Engineer: A leucine near the target's C-terminus meets both a strand and a helix of the starting minibinder. The target is a putative acetyltransferase from Paenibacillus.

Target sequence: MIRNEIKKIDSIEGPNIAFQIREEVFVKEQNIPIEVEFDDHDSLDGQCEHILGYFNELPAGTGRIIIQDGIGKLDRICILKPYRQYGLGKLIVTSLEEIAEDNSIFILTLSITLTILS

Starting binder: MKIKKLQIIISGEPDPEITWRLIEIVWNFIDKKGKTPEEKIEDLAKELIKLIKERYGDEVDVEFNISDDDEEEEIKVEKVDKKYIIINIFLED

In silico complex, binder last:
Amino acid sequence: MIRNEIKKIDSIEGPNIAFQIREEVFVKEQNIPIEVEFDDHDSLDGQCEHILGYFNELPAGTGRIIIQDGIGKLDRICILKPYRQYGLGKLIVTSLEEIAEDNSIFILTLSITLTILS
Amino acid sequence: MKIKKLQIIISGEPDPEITWRLIEIVWNFIDKKGKTPEEKIEDLAKELIKLIKERYGDEVDVEFNISDDDEEEEIKVEKVDKKYIIINIFLED
Repeated sequence: MIRNEIKKIDSIEGPNIAFQIREEVFVKEQNIPIEVEFDDHDSLDGQCEHILGYFNELPAGTGRIIIQDGIGKLDRICILKPYRQYGLGKLIVTSLEEIAEDNSIFILTLSITLTILS
Repeated sequence: MKIKKLQIIISGEPDPEITWRLIEIVWNFIDKKGKTPEEKIEDLAKELIKLIKERYGDEVDVEFNISDDDEEEEIKVEKVDKKYIIINIFLED
């Protein structure tokens, strides 16, 4: 009974689930200050695409791509802790890069923020 | 000394399998124990460069940079004939 699924969020109200996953992973688990985790790209008039990864119809992971000036910026990629062993991360990245390909993007950047606290 | 952030810049058409494997290497590197920060950076560089060279051979220019601040360089979209991958590691104390 394991089924992974990716859905592209293309509505204004859709990103709230992605924000909840990011808050759980980056803010609560990794102790990143909430005012640093969310930025102007997350606003209602932001210029980014969010995706959700599902495990057995449960939203379990997310990522975003920001397309600006011919560059695709992939960041905020995370998976809720119970669901990290099921291959969802590869599906999330694949879906974000499909968005880049659909927009003819030829330069990607990846940003991976590590725990500030130790 | 600790690694604060890692940025990877990749030119050319997207290759999701390589992108995911680069991310996996970084995440697996974070979990390793029993090594100094310098040893971790060296091991990370070796594994990333190995993957990149296995996939692209001499058709790629690889640059590896270490900084103790997180000023990102401006990324210029210029037409270049050769694929490049730039790996930036930002440190903090």

How do they fit together?

Analyst: That residue is target Leu114, against which binder Ile3 and Ile30 rest. The binder's first strand and following loop pair backbone to backbone with target Phe106 through Leu114. Its first helix covers target Val93, Leu110 and Ile112, while binder Pro14 lies against target Glu97 and Glu101. Every structure and binding effect here is computed, not measured.

Engineer: Would Pro14Asn/Trp20Lys/Val77Ala in the binder tighten or loosen its grip?

Analyst: Neither, the prediction suggests. Helix residue Trp20 lies on target Gly89, Lys90 and Val93, whereas lysine reaches Glu97 and forms a salt bridge with Glu101. Binder loop residues Asn14 and Ala77 only graze the target. The pose shifts, pairing binder Glu24 with target Lys90, so new charge pairs may offset lost packing. The starting binder remains the parent sequence.

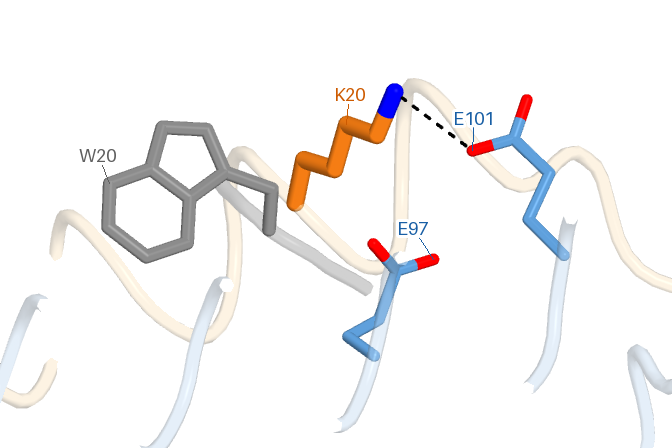
Trp20Lys near target Glu97 and Glu101, with the old binder overlaid on the new pose, the old side chain gray, the new one orange and target residues blue. Only one of the repeated predictions is pictured each time, with dashes for its possible hydrogen bonds; the discussion ignores those that don't recur across predictions.

Engineer: Does Lys5Arg/Trp27Asp/Ile75Lys help or hurt?

Analyst: Neither, as modelled. Binder strand residue Arg5 gains a hydrogen bond to target Ser111 and packing on Thr113. However, binder loop position 75 gives up its packing on target Ile71 and Thr109, and helix position 27 loses a faint contact with target Ile77. These effects may cancel, and the design is not kept.

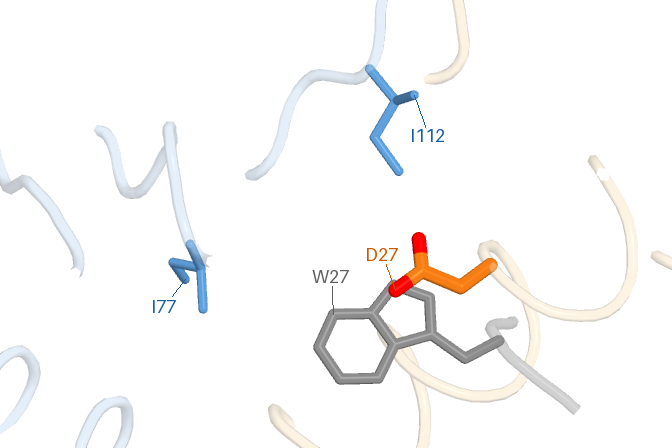
Trp27Asp with target Ile77 and Ile112.

Engineer: Say whether Lys5Arg alone hurts or helps binding.

Analyst: Neither is predicted. The lysine brushes target Ile112 and Thr113, while arginine hydrogen-bonds to Ser111. That bond may do little more than replace one to water. The parent sequence stands.

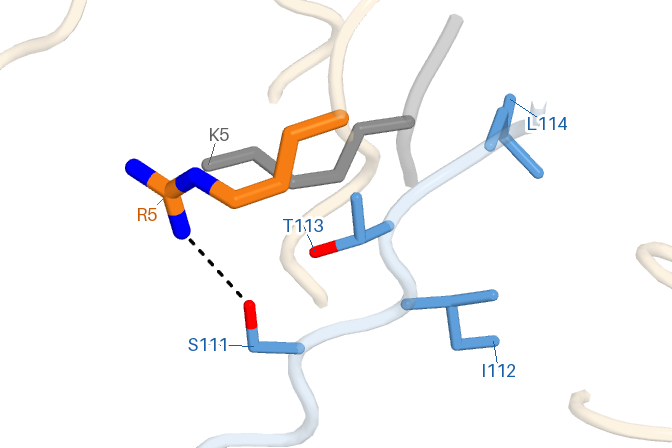
Lys5Arg beside target Ser111 through Leu114.

Engineer: Suppose someone swaps in Val77Met. Is that an upgrade?

Analyst: No, more of a wash in the model. This binder loop valine rests on target Ile71 and Ile107. The longer methionine keeps both and reaches Gly70, apparently too small an addition to matter, so valine stays.

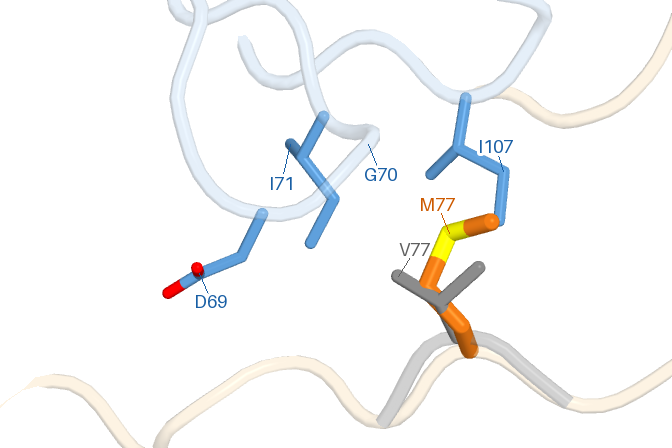
Val77Met with target Asp69, Gly70, Ile71 and Ile107.

Engineer: State how Val77Ile alters the interaction.

Analyst: It leaves the predicted interaction essentially unaltered. Isoleucine holds target Ile107 but lets go of Ile71. This patch seems to accept several nonpolar side chains, and the parent sequence is unchanged.

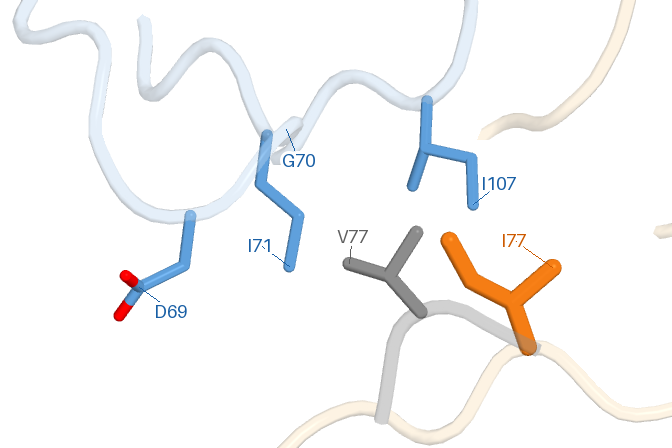
Val77Ile with target Asp69, Gly70, Ile71 and Ile107.

Engineer: How does binding shift, if at all, with Lys5Gln?

Analyst: It isn't expected to shift. Like lysine, glutamine only skims the target, here from Ser111 to Leu114. The positive charge seems dispensable, but lysine stays.

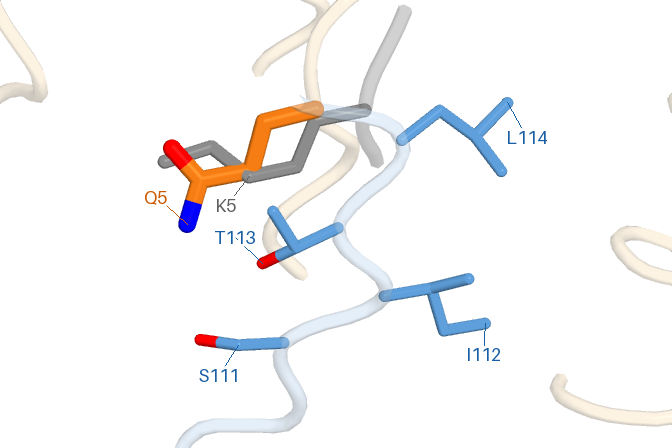
Lys5Gln beside target Ser111 through Leu114.

Engineer: Would Leu6Asn/Ser11Thr/Val77Ile tighten or loosen the grip?

Analyst: Loosen it, by the prediction, and the design is dropped. The pose moves, and binder strand positions 4, 6 and 8 lose their backbone hydrogen bonds to target Leu114, Ile112 and Leu110. Binder position 11 loses its light contacts, though binder Ile77 still meets target Ile107. Asparagine generally suits strands poorly and may disturb the pairing, but this design doesn't isolate it.

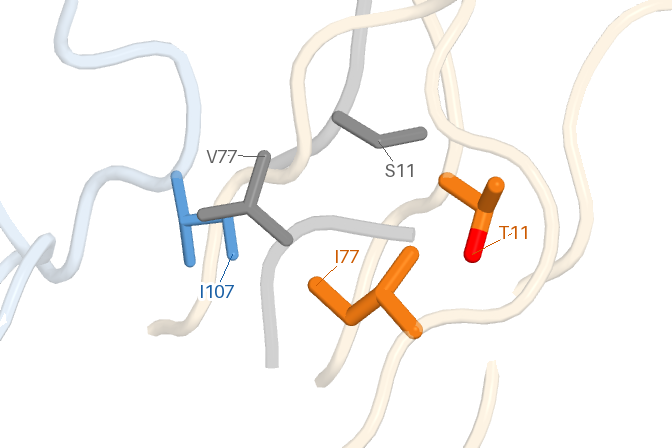
Val77Ile and Ser11Thr near target Ile107, with the old binder overlaid on the new pose.

Engineer: Does Lys5Ile/Pro16Trp/Val77Asn help or hurt?

Analyst: It hurts predicted binding and is discarded. Binder helix residue Pro16 sits against target Thr94 and Glu97, while tryptophan meets Glu97 and Leu108 and hydrogen-bonds to Glu101. Binder Pro14 loses its contact with that last glutamate, and binder Ile5 and Asn77 make no lasting contact. The bulky ring or a polar amide facing two target isoleucines could be responsible.

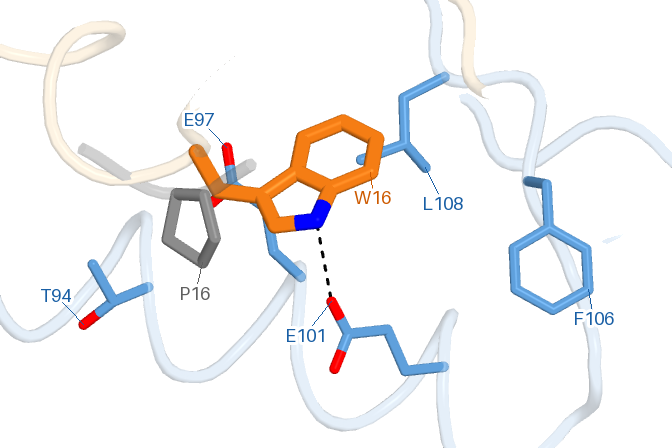
Pro16Trp among target Thr94, Glu97, Glu101 and Leu108.

Engineer: Would Leu6Val/Ile30Leu/Lys76Ala be an upgrade?

Analyst: No, a computed wash, so the parent sequence stays. Binder Val6 keeps the backbone bond to target Ile112, binder Leu30 still covers target Leu114, and loop position 76 stays out of the interface. The two conservative substitutions apparently preserve the fit.

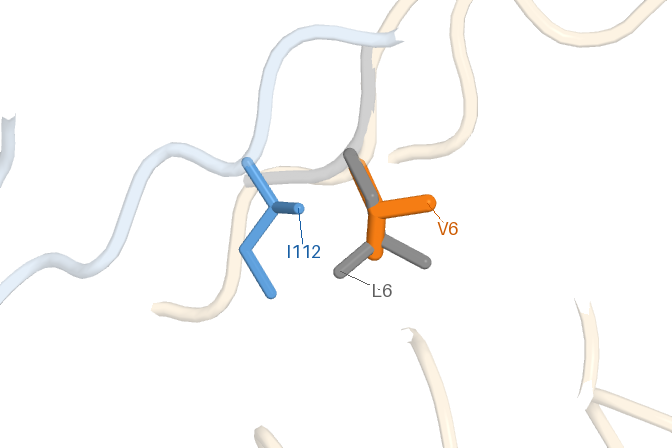
Leu6Val beside target Ile112.

Engineer: How does Lys4Gln/Pro14Arg/Val26Glu alter the interaction?

Analyst: Its predicted strength is about the same. Binder Gln4 retains the backbone bond to target Leu114, and helix position 26 still touches target Ile112. Where proline only packs, Arg14 forms salt bridges with target Glu98 and Glu101, but binder Val77 loses target Ile71. Placing glutamate against a nonpolar surface may offset those bridges. Nothing is carried forward.

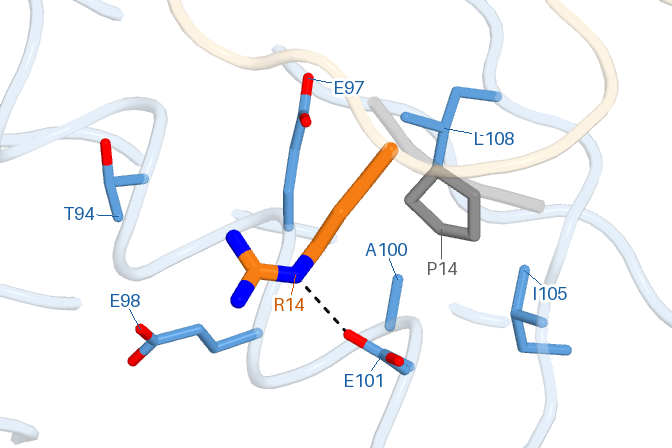
Pro14Arg near target Glu97, Glu98 and Glu101.

Engineer: Can you tell me how binding shifts with Pro14Ala/Trp20Arg/Glu92Phe?

Analyst: Predicted binding shifts sharply downward, and the design is rejected. No reliable arrangement of the complex emerges, so new contacts cannot explain it. Binder Pro14 and Trp20 both pack on the target helix in the parent sequence, while binder Glu92, on the third strand, grazes target Ile116. Losing both rings may contribute, although the earlier Asn14 and Lys20 design tolerates that.

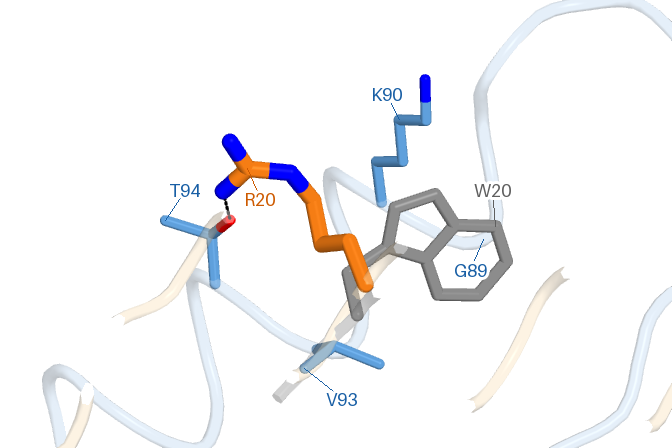
Trp20Arg with target Gly89, Lys90, Val93 and Thr94.

Engineer: Which way, if any, does binding move with Ile30Arg?

Analyst: Upward, as computed, and this becomes the parent sequence. The binder's helix keeps its packing on target Leu114 and adds a hydrogen bond to target Gln30, although binder Pro14 loses target Glu101. Arginine's hydrocarbon stem probably does the job of isoleucine or leucine, while its tip reaches a polar partner.

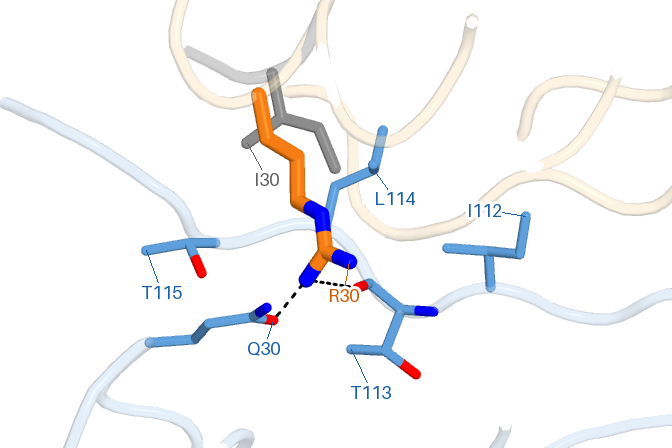
Ile30Arg with target Gln30, Thr113 and Leu114, with the old binder overlaid on the new pose.

Engineer: On this parent sequence, would Lys5Arg tighten or loosen the grip?

Analyst: Neither, the model suggests. Arginine again trades glancing contacts for a hydrogen bond to target Ser111. Binder Glu72 loses its own bond to that serine, so this may be just an exchange, and binder Trp27 loses target Ile77. Lysine stays.

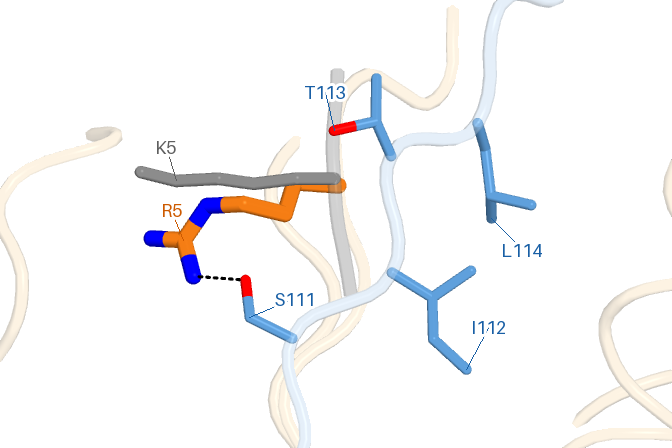
Lys5Arg with target Ser111, Ile112, Thr113 and Leu114.

Engineer: Does Met1Glu/Pro14Leu/Ile75Lys help or hurt?

Analyst: It hurts in the prediction and is not kept. Binder Pro14 now packs against target Glu97 and Leu108, whereas leucine only brushes Glu97. Binder Glu1 gains faint contacts with target Ile116 and Leu117, and position 75 is disengaged before and after. Despite some new packing elsewhere, binder Thr19 and Trp20 lose packing on target Glu97 and Val93, suggesting a less well seated helix.

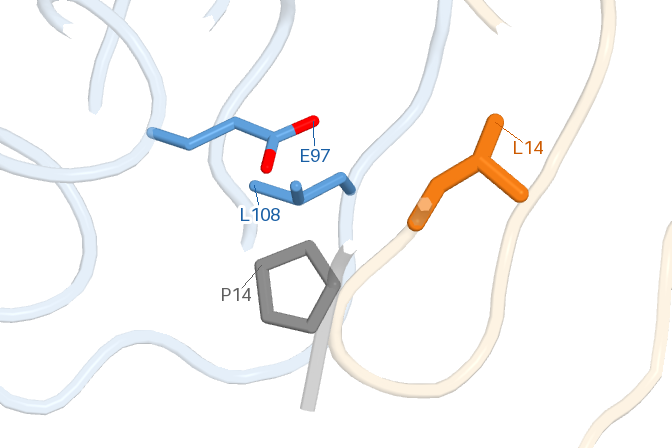
Pro14Leu with target Glu97 and Leu108.

Engineer: Say whether Pro14Leu alone hurts or helps.

Analyst: It hurts modelled binding, so proline stays. Leucine keeps target Glu97 and Leu108, so its own contacts don't explain the decline. Elsewhere, binder Trp27 loses target Ile77, while binder Glu13 is no longer near the like charge of target Glu101. Leucine may subtly reshape the loop leading into the helix.

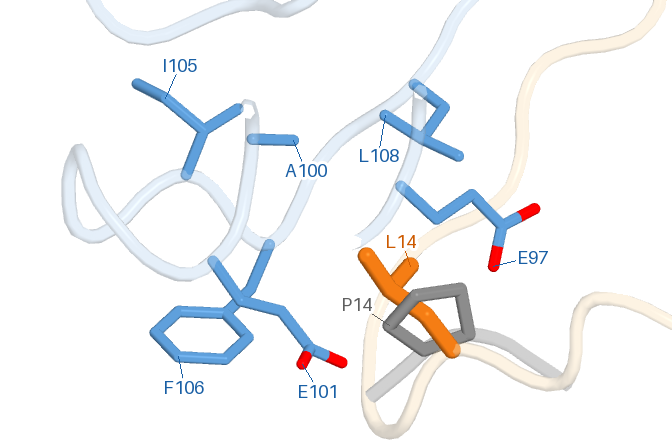
Pro14Leu among target Glu97, Glu101, Phe106 and Leu108.

Engineer: Suppose someone swaps in Ile9Thr/Ile18Leu/Phe29Met. Is that an upgrade?

Analyst: Yes, a predicted upgrade, and all three join the parent sequence. Binder strand position 9 goes from packing against target Thr109 to hydrogen-bonding with it, a plausible match of hydroxyl groups. In the binder's helix, position 18 stays clear of the target and position 29 gives up target Leu114. Binder Pro14 gains target Glu101 and Phe106, and the backbone of binder Asp15 bonds to target Glu97. No single substitution can be given the credit.

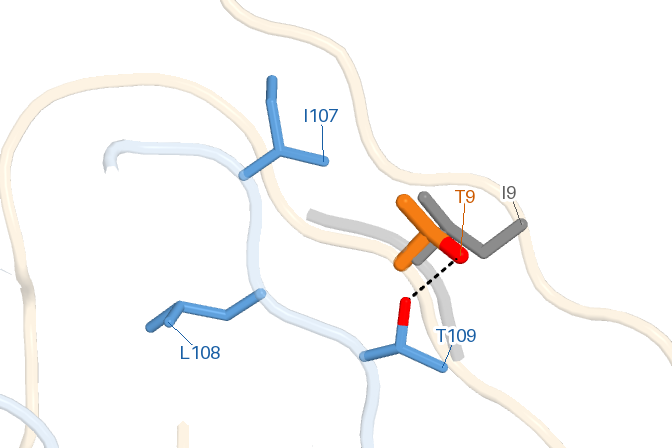
Ile9Thr beside target Ile107, Leu108 and Thr109.

Engineer: State how Ser11Thr/Pro14Leu/Ile66Val alters the interaction.

Analyst: The predicted interaction is diminished, and the design is dropped. Binder Thr11 packs against target Ile107, which serine only grazes, and second-strand position 66 stays uninvolved. Binder Leu14 trades target Glu101 and Phe106 for Leu108, while binder Asp15 and Arg30 lose hydrogen bonds to target Glu97 and Thr113. Leucine is the likeliest cause, given its earlier effect alone.

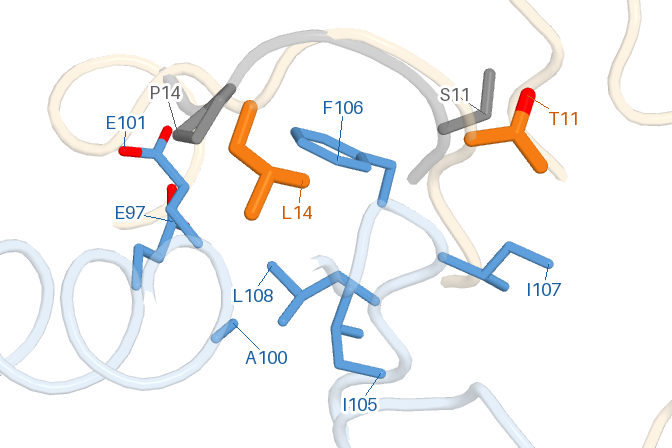
Pro14Leu and Ser11Thr with target Glu97, Glu101, Phe106, Ile107 and Leu108.

Engineer: Which design comes out best overall?

Analyst: The one carrying Ile9Thr/Ile18Leu/Phe29Met/Ile30Arg. It is predicted to bind better than the start, with a confidently modelled interface.

Final binder: MKIKKLQITISGEPDPELTWRLIEIVWNMRDKKGKTPEEKIEDLAKELIKLIKERYGDEVDVEFNISDDDEEEEIKVEKVDKKYIIINIFLED

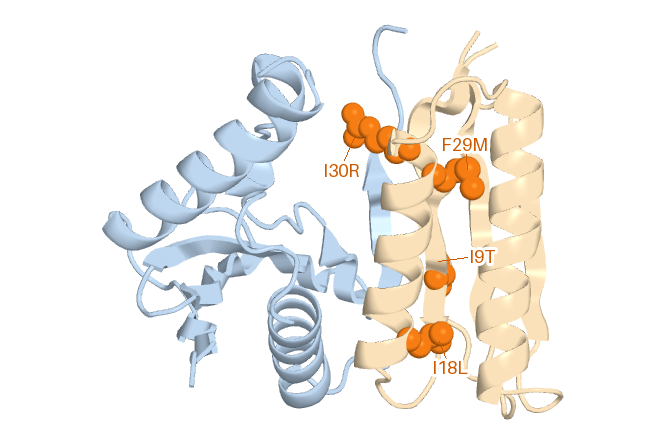
The whole final complex, with the target pale blue, the binder pale orange and the side chains that differ from the start as orange spheres.

Engineer: What does this target want from a binder?

Analyst: The predictions favor intact backbone pairing from binder positions 4, 6, 8, 10 and 12 to target Phe106 through Leu114, with a strand-friendly side chain such as leucine or valine at 6. Beside that strand, binder Thr19, Trp20, Ile23, Val26 and Trp27 cover a largely nonpolar surface, and nonpolar residues at 75 and 77 meet target Ile71.

They also favor side chains that find polar partners along this interface. Arginine at binder position 30 is the clearest case, and threonine at 9 belongs to a favorable combination. Proline suits position 14, although asparagine and arginine are tolerated in combinations. Single substitutions at 5 and 77 bring no predicted gain.

The predictions argue against leucine at 14. Less certainly, since these come with other substitutions, they disfavor asparagine at 6 or 77, tryptophan at 16, and the members of Pro14Ala/Trp20Arg/Glu92Phe, which together give the steepest computed loss.